# A nanobody against a Rhodobiaceae DUF3126 protein

The surface this nanobody covered, on a DUF3126 domain-containing protein from a Rhodobiaceae bacterium, ran across several strands, the neighbouring acidic loops and a short helix near the C-terminus. Everything said here about structure and binding came from computational prediction rather than measurement.

Target: MKNDEVLSIQRYLRMVFENDSINLRKKDSESNMVNFFVSEENFGEISKDIDPDELDISYSLNVPLKKSLKDTDSLENTLRKIFENSKIILSERGSIEDSKEVTISKTDGDDEFIGVVFEDDNDSCTFSMPILDFDL

Starting nanobody: QVKLQESGGGLVQPGGSLRLSCASSVPIDGFFSRGWYRQAPGKQRELVAGIKTFRSTGYADSVKGRFTISRDDAKNTVFLQMNSLTTEDTAVYYCNALVLTGREFKRYWGQGTQVTVSS

Co-folded model of the target and the binder:
């Protein structure tokens, strides 16, 4: 990923989460992945989606969590702590039990759907957030 | 399976207007985003405009102030209002959706609609 891409994604994430402690750190200049830090702790990574058809460019933030999806309050508090953002909300996906929707509550009344927490195999889950070309 | 169908393309004179529509075969529940892309002959496909489920929008610099993306949730349709068209806007316009399907975000594309701006 190029430096300008990384800086644009960092600015976007800082705006969405209202958190200037978010910083992205390259693994190397050739990688389509960067490390996702809040302050000095690595919580996950951002990957560039290489579409085989090259029809669009998108990125994905993935933050693995050592929490069961079944304990919604504990999971929600964990996300709020990681991102240093008290406006993060988890919502049920109807009858779907292996994932939850993640939104950020807004003071102007319109919440922002940012991603999903998916259950993994071992009582853990991953927060996954698409980052779109028109977000940057 | 999500299917997207564009309409509203055609021939228009410079300075004219067109309104593109993209209808979805399924309700918009599970959509993360929808958008418009275009491809001119000999060029790569490029972003035109996008809209998220919670109405956040974005535009390419080349169309800001001239184009407006909007949606009608009751009709499962997204629109692109194109004003002050120039010959530079001649392209095939594609509708796109990012949909949360089971455990993944999947991207779907329409077949495209031709827009030709010519005197």
């Amino acid at each position: 990923m190029k430096n300008d891409e990384v800086l644009s994604i960092q600015r976007y994430l800082r705006m969405v989460f209202e958190n200037d402690s978010i910083n992205l750190r390259k693994k190397d200049s050739e990688s389509n992945m960067v490390n996702f830090f809040v302050s000095e702790e690595n919580f996950g990574e951002i990957s560039k989606d290489i579409d085989p058809d090259e029809l669009d460019i998108s990125y994905s933030l993935n933050v693995p969590l050592k929490k069961s999806l079944k304990d919604t309050d504990s999971l929600e508090n964990t996300l709020r702590k990681i991102f240093e953002n008290s406006k993060i909300i988890l919502s049920e996906r109807g009858s779907i039990e292996d994932s939850k929707e993640v939104t950020i509550s807004k003071t102007d009344g319109d919440d922002e759907f940012i991603g999903v927490v998916f259950e993994d195999d071992n009582d853990s889950c991953t927060f996954s957030m698409p980052i779109l070309d028109f977000d940057l | 399976q999500v299917k997207l169908q564009e309409s509203g393309g055609g021939l228009v004179q410079p300075g004219g207007s067109l309104r593109l529509s993209c209808a979805s075969s399924v309700p918009i529940d599970g959509f993360f985003s929808r958008g418009w892309y275009r491809q001119a002959p000999g060029k790569q496909r490029e972003l035109v405009a996008g809209i998220k489920t919670f109405r956040s929008t974005g535009y390419a610099d080349s169309v800001k102030g001239r184009f407006t993306i909007s949606r009608d949730d009751a009709k499962n349709t997204v629109f692109l209002q194109m004003n002050s068209l120039t010959t530079e806007d001649t392209a095939v316009y594609y509708c796109n959706a990012l949909v949360l399907t089971g455990r993944e975000f999947k991207r779907y594309w329409g077949q495209g609609t031709q827009v030709t701006v010519s005197s």

Residues are numbered sequentially along each chain, not by an antibody scheme. Each step made one or more swaps in the reference, meaning the best binder found up to that point.

## CDR3 and the central strands

In the first step, the F105I variant was predicted to engage the target more strongly than the starting design did. The binder's Phe105 had rested on target Val116 and Pro130, whereas isoleucine kept only Pro130. Nearby, binder Leu100 shifted toward target Phe113 and gained a backbone hydrogen bond to Arg93, so the smaller side chain may have let CDR3 settle better. This variant became the reference.

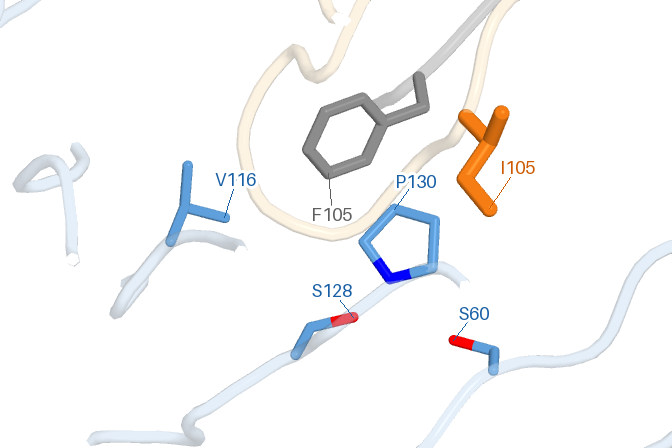
F105I beside target Val116 and Pro130, with the old side chain in gray, the new one in orange and target residues in blue. Throughout, dashed lines are the polar contacts of just the one model drawn; a bond that most other predictions lack is treated as absent in the text.

The L100Y/I105Y variant's affinity was estimated to be far below that of the reference. Binder Leu100 had lain across target Phe113, Gly115, Val116 and Pro130; of these, tyrosine kept just Pro130, turning toward Ser128. Binder Tyr105 left the proline to hydrogen-bond with target Asp49. New polar contacts apparently did not repay the lost hydrophobic ones.

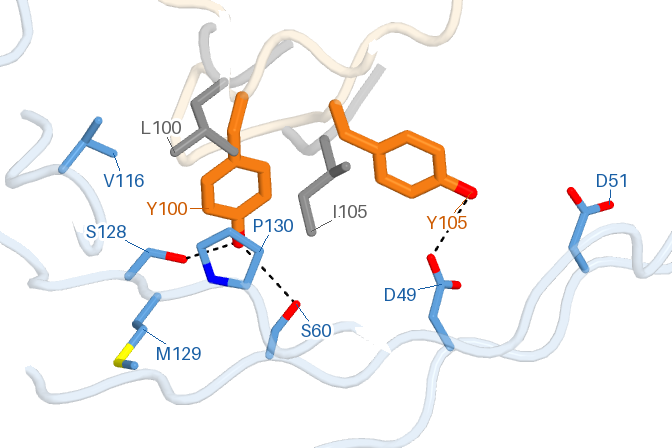
L100Y/I105Y with target Asp49, Val116, Ser128 and Pro130.

G50M/L100D/R107K also lost much of its predicted affinity. In CDR2, Met50 added contact with target Leu132 and Phe134, while CDR3's Lys107 still found acidic partners. Binder Asp100, however, gave up target Phe113 and Gly115 and set a carboxylate against Val116 and Pro130. Burying that charge was a plausible cost, though it was not tested alone.

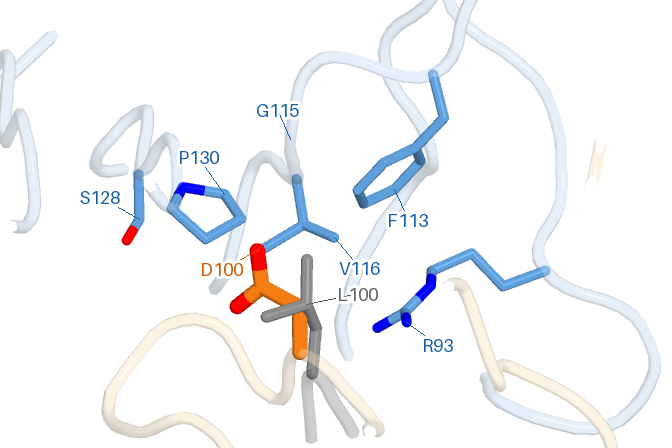
L100D among target Arg93, Phe113, Val116 and Pro130.

## The acidic rim and the C-terminal helix

The sequence containing T53R/S56R/R107K bound more tightly in the model and became the reference. In CDR2, Arg53 kept threonine's contact with target Phe113 and added a salt bridge to Glu101, despite lying near the like charge of Arg93. Binder Ser56 had lacked a steady partner, but arginine reached target Glu112 and Asp135 and hydrogen-bonded to Tyr12. Binder Lys107 preserved the bridges to target Asp49 and Asp56. Long, positive side chains probably suited this acidic rim, although no swap could be credited individually.

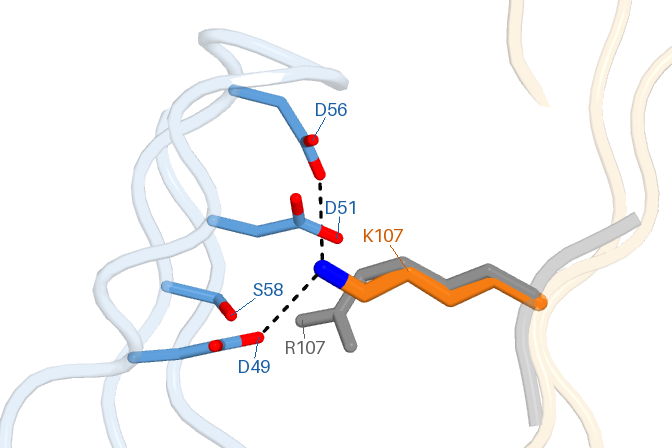
R107K near target Asp49, Asp51, Asp56 and Ser58.

Once S33A was introduced, the predicted interaction weakened. CDR1's Ser33 had sat against target Phe134, which alanine only grazed, and the Tyr12 hydrogen bond passed from binder Arg56 to Lys52. Removing a single hydroxyl seemed enough to loosen the fit at the helix.

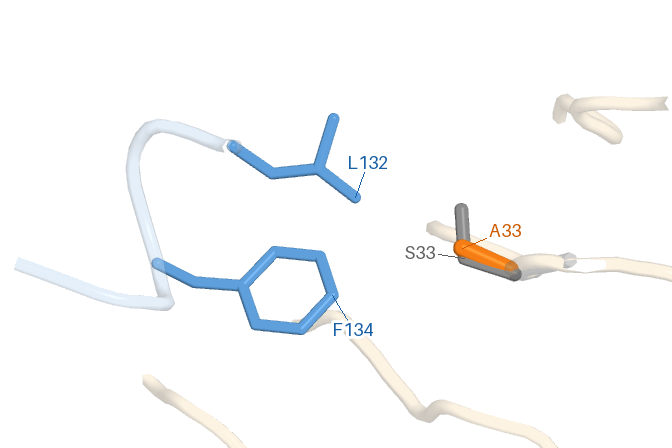
S33A next to target Leu132 and Phe134.

## The hydrophobic centre and the CDR2 edge

For L100M/G102S, computed binding came out about level with the reference, which stayed in place. Binder Met100 retained most of leucine's contacts, dropping target Phe113. Ser102 gave CDR3 a hydrogen bond to target Asp98 where glycine had made only glancing contact. A flexible aliphatic chain thus appeared tolerable at position 100, at least in this pairing.

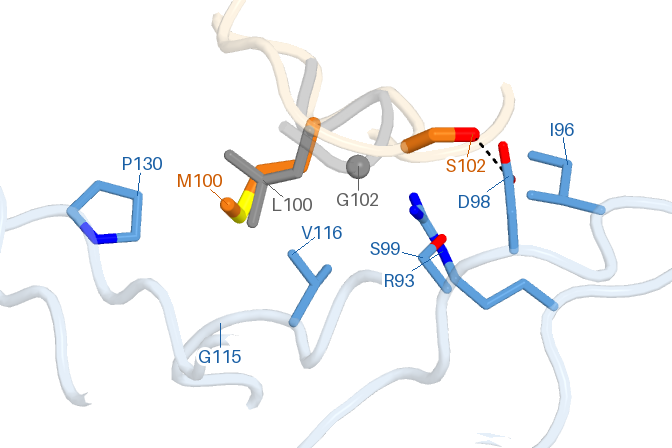
L100M/G102S with target Arg93, Asp98, Val116 and Pro130.

The F32T/R53H/L100T variant was predicted to engage the target far less strongly. CDR1's Phe32 had spanned target Phe113, Ile114, Pro130 and Leu132, but threonine missed Ile114 and Leu132. Binder Thr100 kept only target Val116, and binder His53 reduced the Glu101 salt bridge to a hydrogen bond. The two short threonines likely left the hydrophobic centre underfilled.

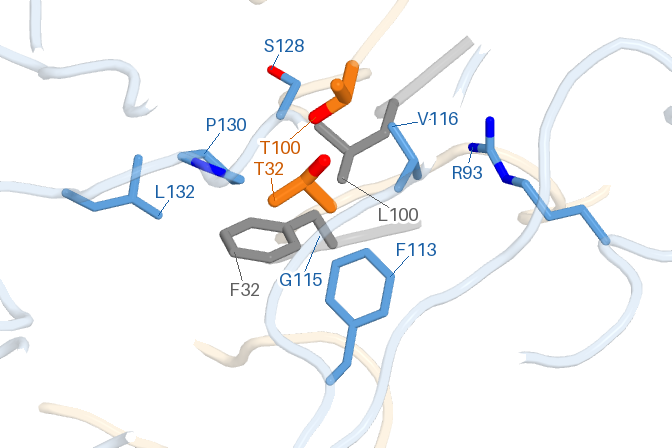
L100T and F32T over target Phe113, Val116, Pro130 and Leu132.

With K52Y, estimated affinity fell below the reference's. CDR2's Lys52 had touched target Phe134 and formed a salt bridge with Asp135; tyrosine offered a hydrogen bond instead and extended to Leu132. Elsewhere, binder Ser33 lost target Phe134, and framework Tyr37 lost its hydrogen bond to target Asp133. The large ring may have displaced its neighbours from the helix.

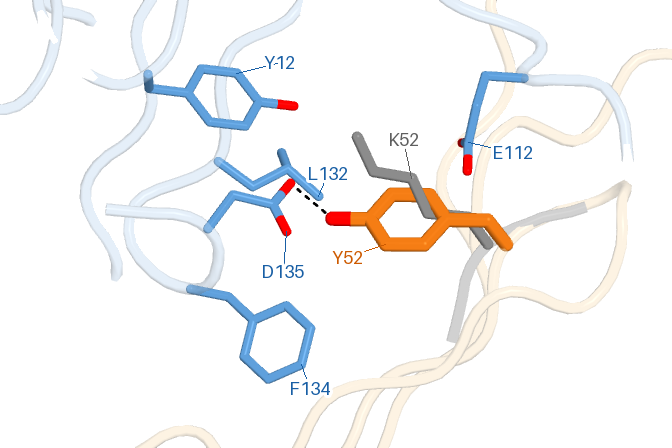
K52Y against target Leu132, Phe134 and Asp135.

F32W/R53Y suffered a large loss of modelled affinity. Binder Trp32 picked up target Gly115 but released Leu132. Binder Tyr53 found no stable partner, forfeiting arginine's hold on target Glu101 and Phe113, and the bridge from binder Arg56 to target Asp135 disappeared too. Either the lost charge pairs or the larger ring could have been responsible.

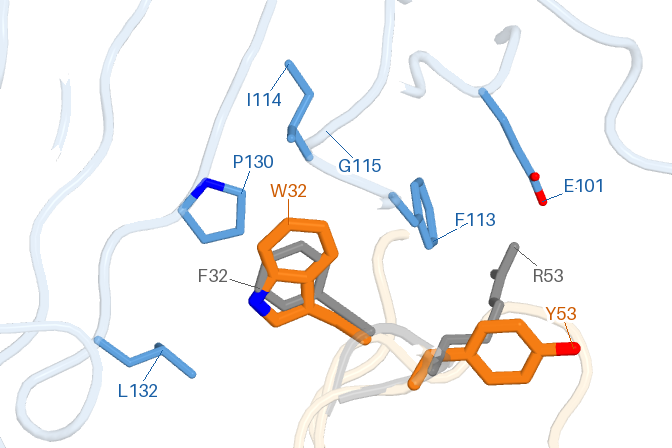
F32W/R53Y near target Glu101, Phe113, Gly115 and Leu132.

The sequence containing F32W/G50W/K52I was computed to bind much more loosely. Binder Trp32 again traded target Leu132 for Gly115. In CDR2, Trp50 pressed on target Phe134, which glycine had merely brushed, while Ile52 had no polar group for Asp135. The whole binder shifted, suggesting that the added bulk did not fit the original orientation.

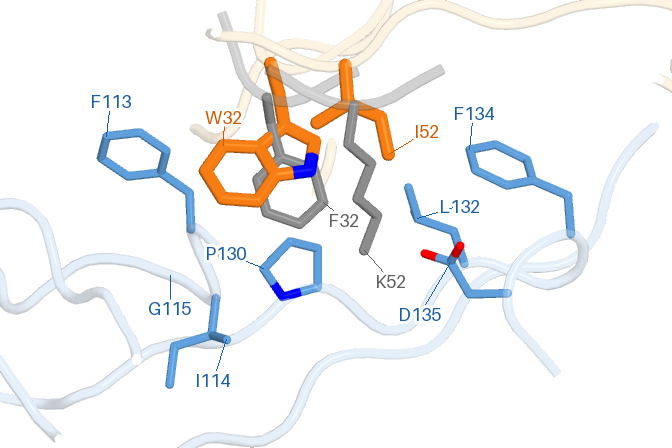
F32W and K52I with target Phe113, Gly115, Phe134 and Asp135.

Once K52H/F54S was introduced, the predicted interaction strengthened, and this variant became the reference. Binder His52 lay against target Phe134 and Asp135, hydrogen-bonding to the latter without the neighbouring losses seen with tyrosine. Binder Phe54 had leaned on target Asp111, Glu112 and Phe113; serine replaced that with a hydrogen bond to Glu112. Compact polar groups may have suited this charged edge better, but the two contributions were not separated.

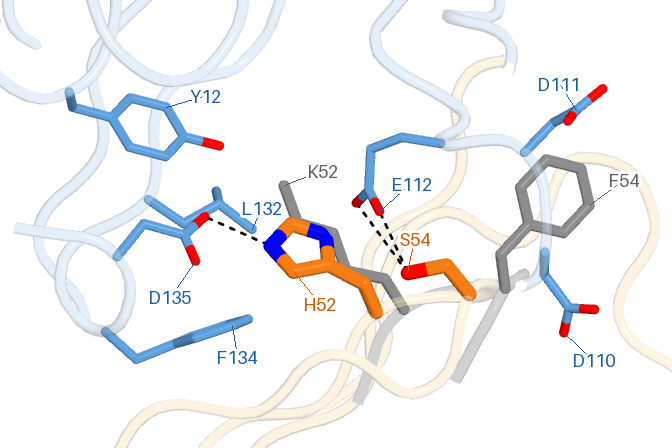
K52H/F54S beside target Asp111, Glu112, Phe134 and Asp135.

## The framework flank and the loops around it

For F32E/G58F/L100F, predicted binding showed a large loss relative to the reference. Binder Glu32 brought a charge into the nonpolar centre and lost target Ile114. Binder Phe100 moved from target Phe113 and Gly115 toward Ser128 and Met129. Although CDR2's Phe58 gained contact with target Phe134, framework Tyr37 came away from target Leu55 and Asp133, so the disturbance seemed to spread beyond the swapped sites.

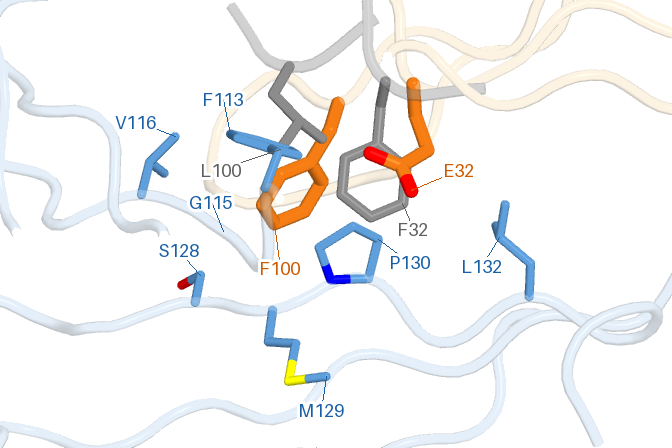
L100F and F32E over target Phe113, Ser128, Pro130 and Leu132.

The I51F/L98K/R103A variant engaged the target far less strongly in the prediction. In CDR3, Lys98 abandoned leucine's contact with target Leu132 for a salt bridge to Asp56. Binder Ala103 still touched target Phe118 but lost arginine's hydrogen bond to the Glu119 backbone. Binder position 51 remained marginal to the interface. The binder changed orientation, and the new salt bridge evidently did not offset the disruption.

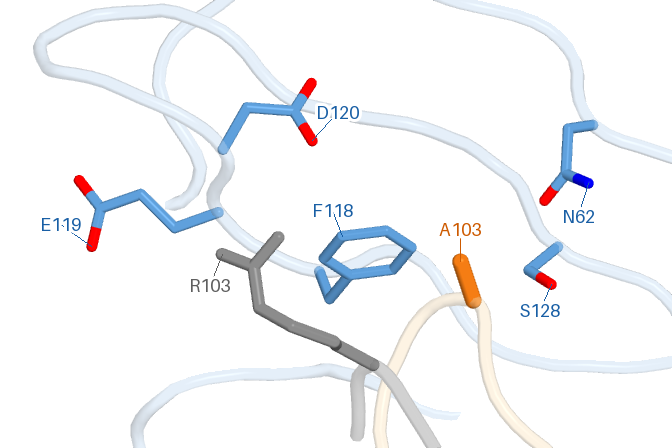
R103A near target Phe118, Glu119 and Asp120.

The R34L/R56H/L100N variant's affinity was estimated to be lower than the reference's. Binder His56 scarcely reached target Glu112 and Asp135, giving up arginine's salt bridges and its hydrogen bond to Tyr12. Binder Asn100 exchanged target Phe113 and Gly115 for a bond to the Ser128 backbone. CDR1 position 34 had little target contact before or after, making the other swaps the more visible explanations.

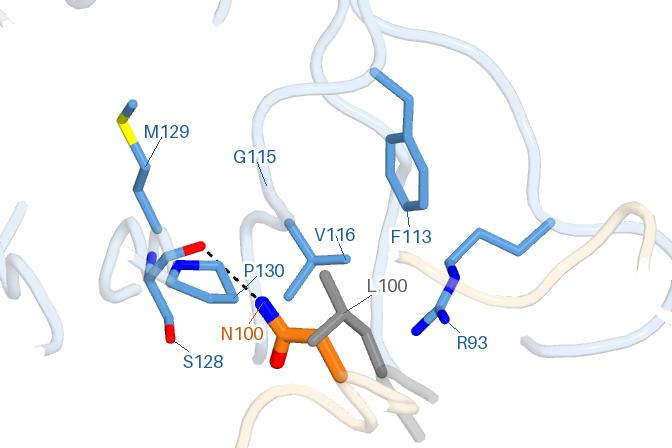
L100N among target Phe113, Val116, Ser128 and Pro130.

## The helix and strand contacts of the CDRs

H52F/G102D lost predicted affinity. Binder Phe52 reached target Leu132 but could not hydrogen-bond to Asp135. As with tyrosine here, binder Ser33 lost target Phe134 and binder Arg56 lost target Tyr12, consistent with crowding by a six-membered ring. Binder Asp102 also placed a negative charge beside target Asp98, a likely repulsion that glycine had avoided.

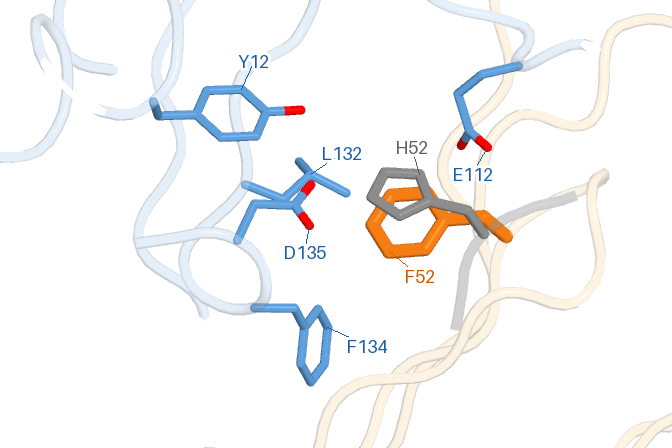
H52F against target Leu132, Phe134 and Asp135.

The sequence containing F32V/S33F/Y59Q was modelled as binding much more loosely. Binder Val32, like threonine earlier, missed target Ile114 and Leu132. Binder Phe33 reached Leu132 as well as Phe134, but framework Tyr37 lost target Leu55 and Asp133. Binder position 59 went from slight contact to no steady contact. Moving the ring one position along CDR1 apparently could not replace Phe32.

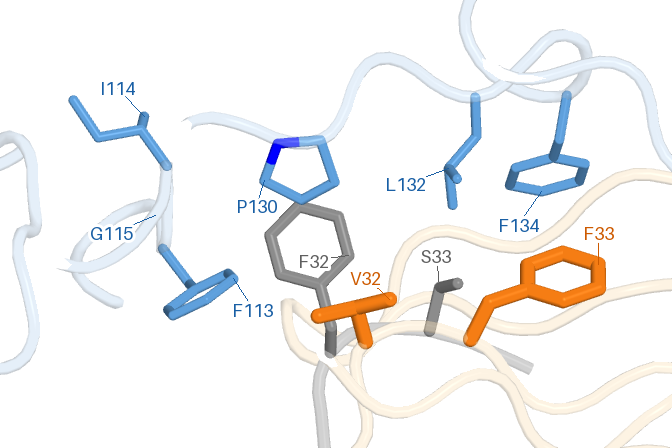
F32V/S33F with target Phe113, Ile114, Leu132 and Phe134.

Once G30E/F32W/K107R was introduced, the computed interaction weakened sharply. CDR1's Glu30 found no partner, and Trp32 held only target Phe113 and Pro130. Binder Lys107 had by now engaged target Asp49, Glu54, Asp56 and Ser58, whereas arginine kept just Asp56. Arginine had served at this position in earlier references, so the size of the loss could not simply be assigned to it.

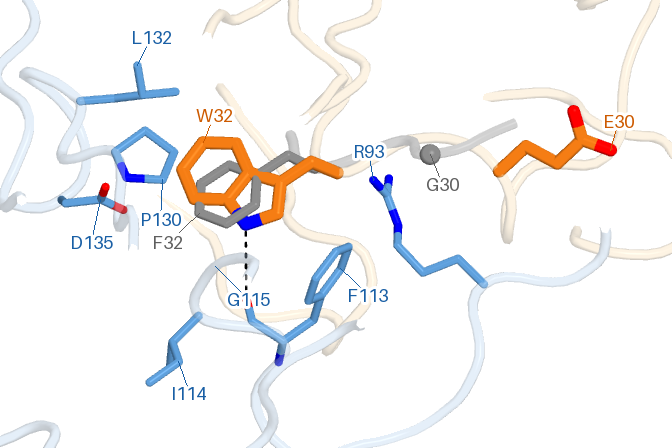
F32W and G30E near target Arg93, Phe113, Pro130 and Leu132.

For R53T/R56K/L100F, predicted binding was a loss relative to the reference. Binder Thr53 gave up the bridge to target Glu101, and binder Lys56 kept target Glu112 but not Asp135 or Tyr12. This time binder Phe100 preserved leucine's contacts, so an aromatic ring could fit there. The thinner CDR2 charge network was a plausible cause, along with framework contacts lost at target Leu55.

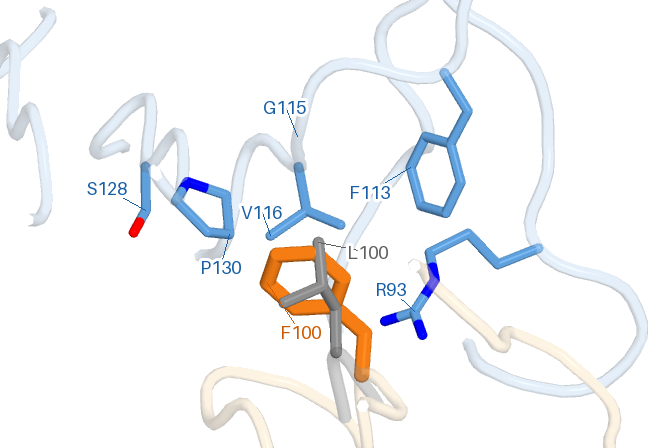
L100F over target Arg93, Phe113, Gly115, Val116 and Pro130.

## The assembled interface

The best design was the reference established by K52H/F54S, which also carried F105I and T53R/S56R/R107K. It was predicted to bind far better than the starting nanobody, with a confidently modelled interface.

Final nanobody: QVKLQESGGGLVQPGGSLRLSCASSVPIDGFFSRGWYRQAPGKQRELVAGIHRSRRTGYADSVKGRFTISRDDAKNTVFLQMNSLTTEDTAVYYCNALVLTGREIKKYWGQGTQVTVSS

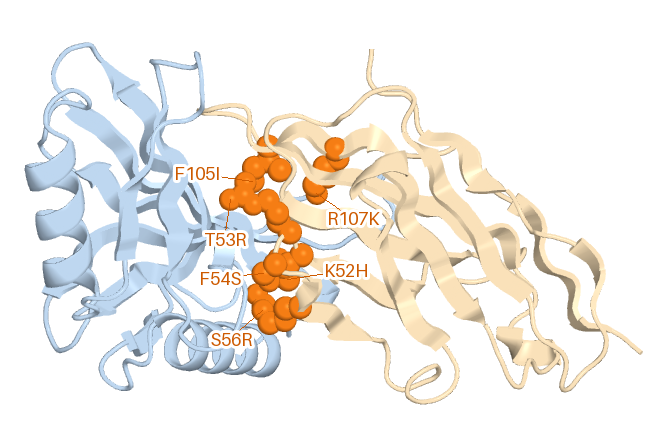
The whole final complex, with the target in pale blue, the binder in pale orange and side chains that differ from the start as orange spheres.

## What the target wanted

At the centre, the predictions favored hydrophobic coverage of target Phe113, Ile114, Val116, Pro130 and Leu132 by binder Phe32, Leu98, Leu100 and Ile105. Every variant replacing Phe32 fared far worse, though always with other swaps present. At position 100, only methionine appeared in a variant that held level.

Around the rim, they favored long, positive side chains on the binder: Arg53 for target Glu101, Arg56 for Glu112 and Asp135, and Lys107 for Asp49, Glu54 and Asp56, with Arg103 bonding to the Glu119 backbone. Near the helix, compact polar residues did best, namely binder Ser33 against target Phe134, His52 at Asp135 and Ser54 at Glu112. Framework Tyr37, Arg45, Leu47 and Trp109 completed the interface along target Leu55, Asp56 and the helix.

The predictions argued against charged or short polar residues in the hydrophobic centre, an acid beside target Asp98, and added bulk near target Phe134, where extra contact often came with the loss of existing ones.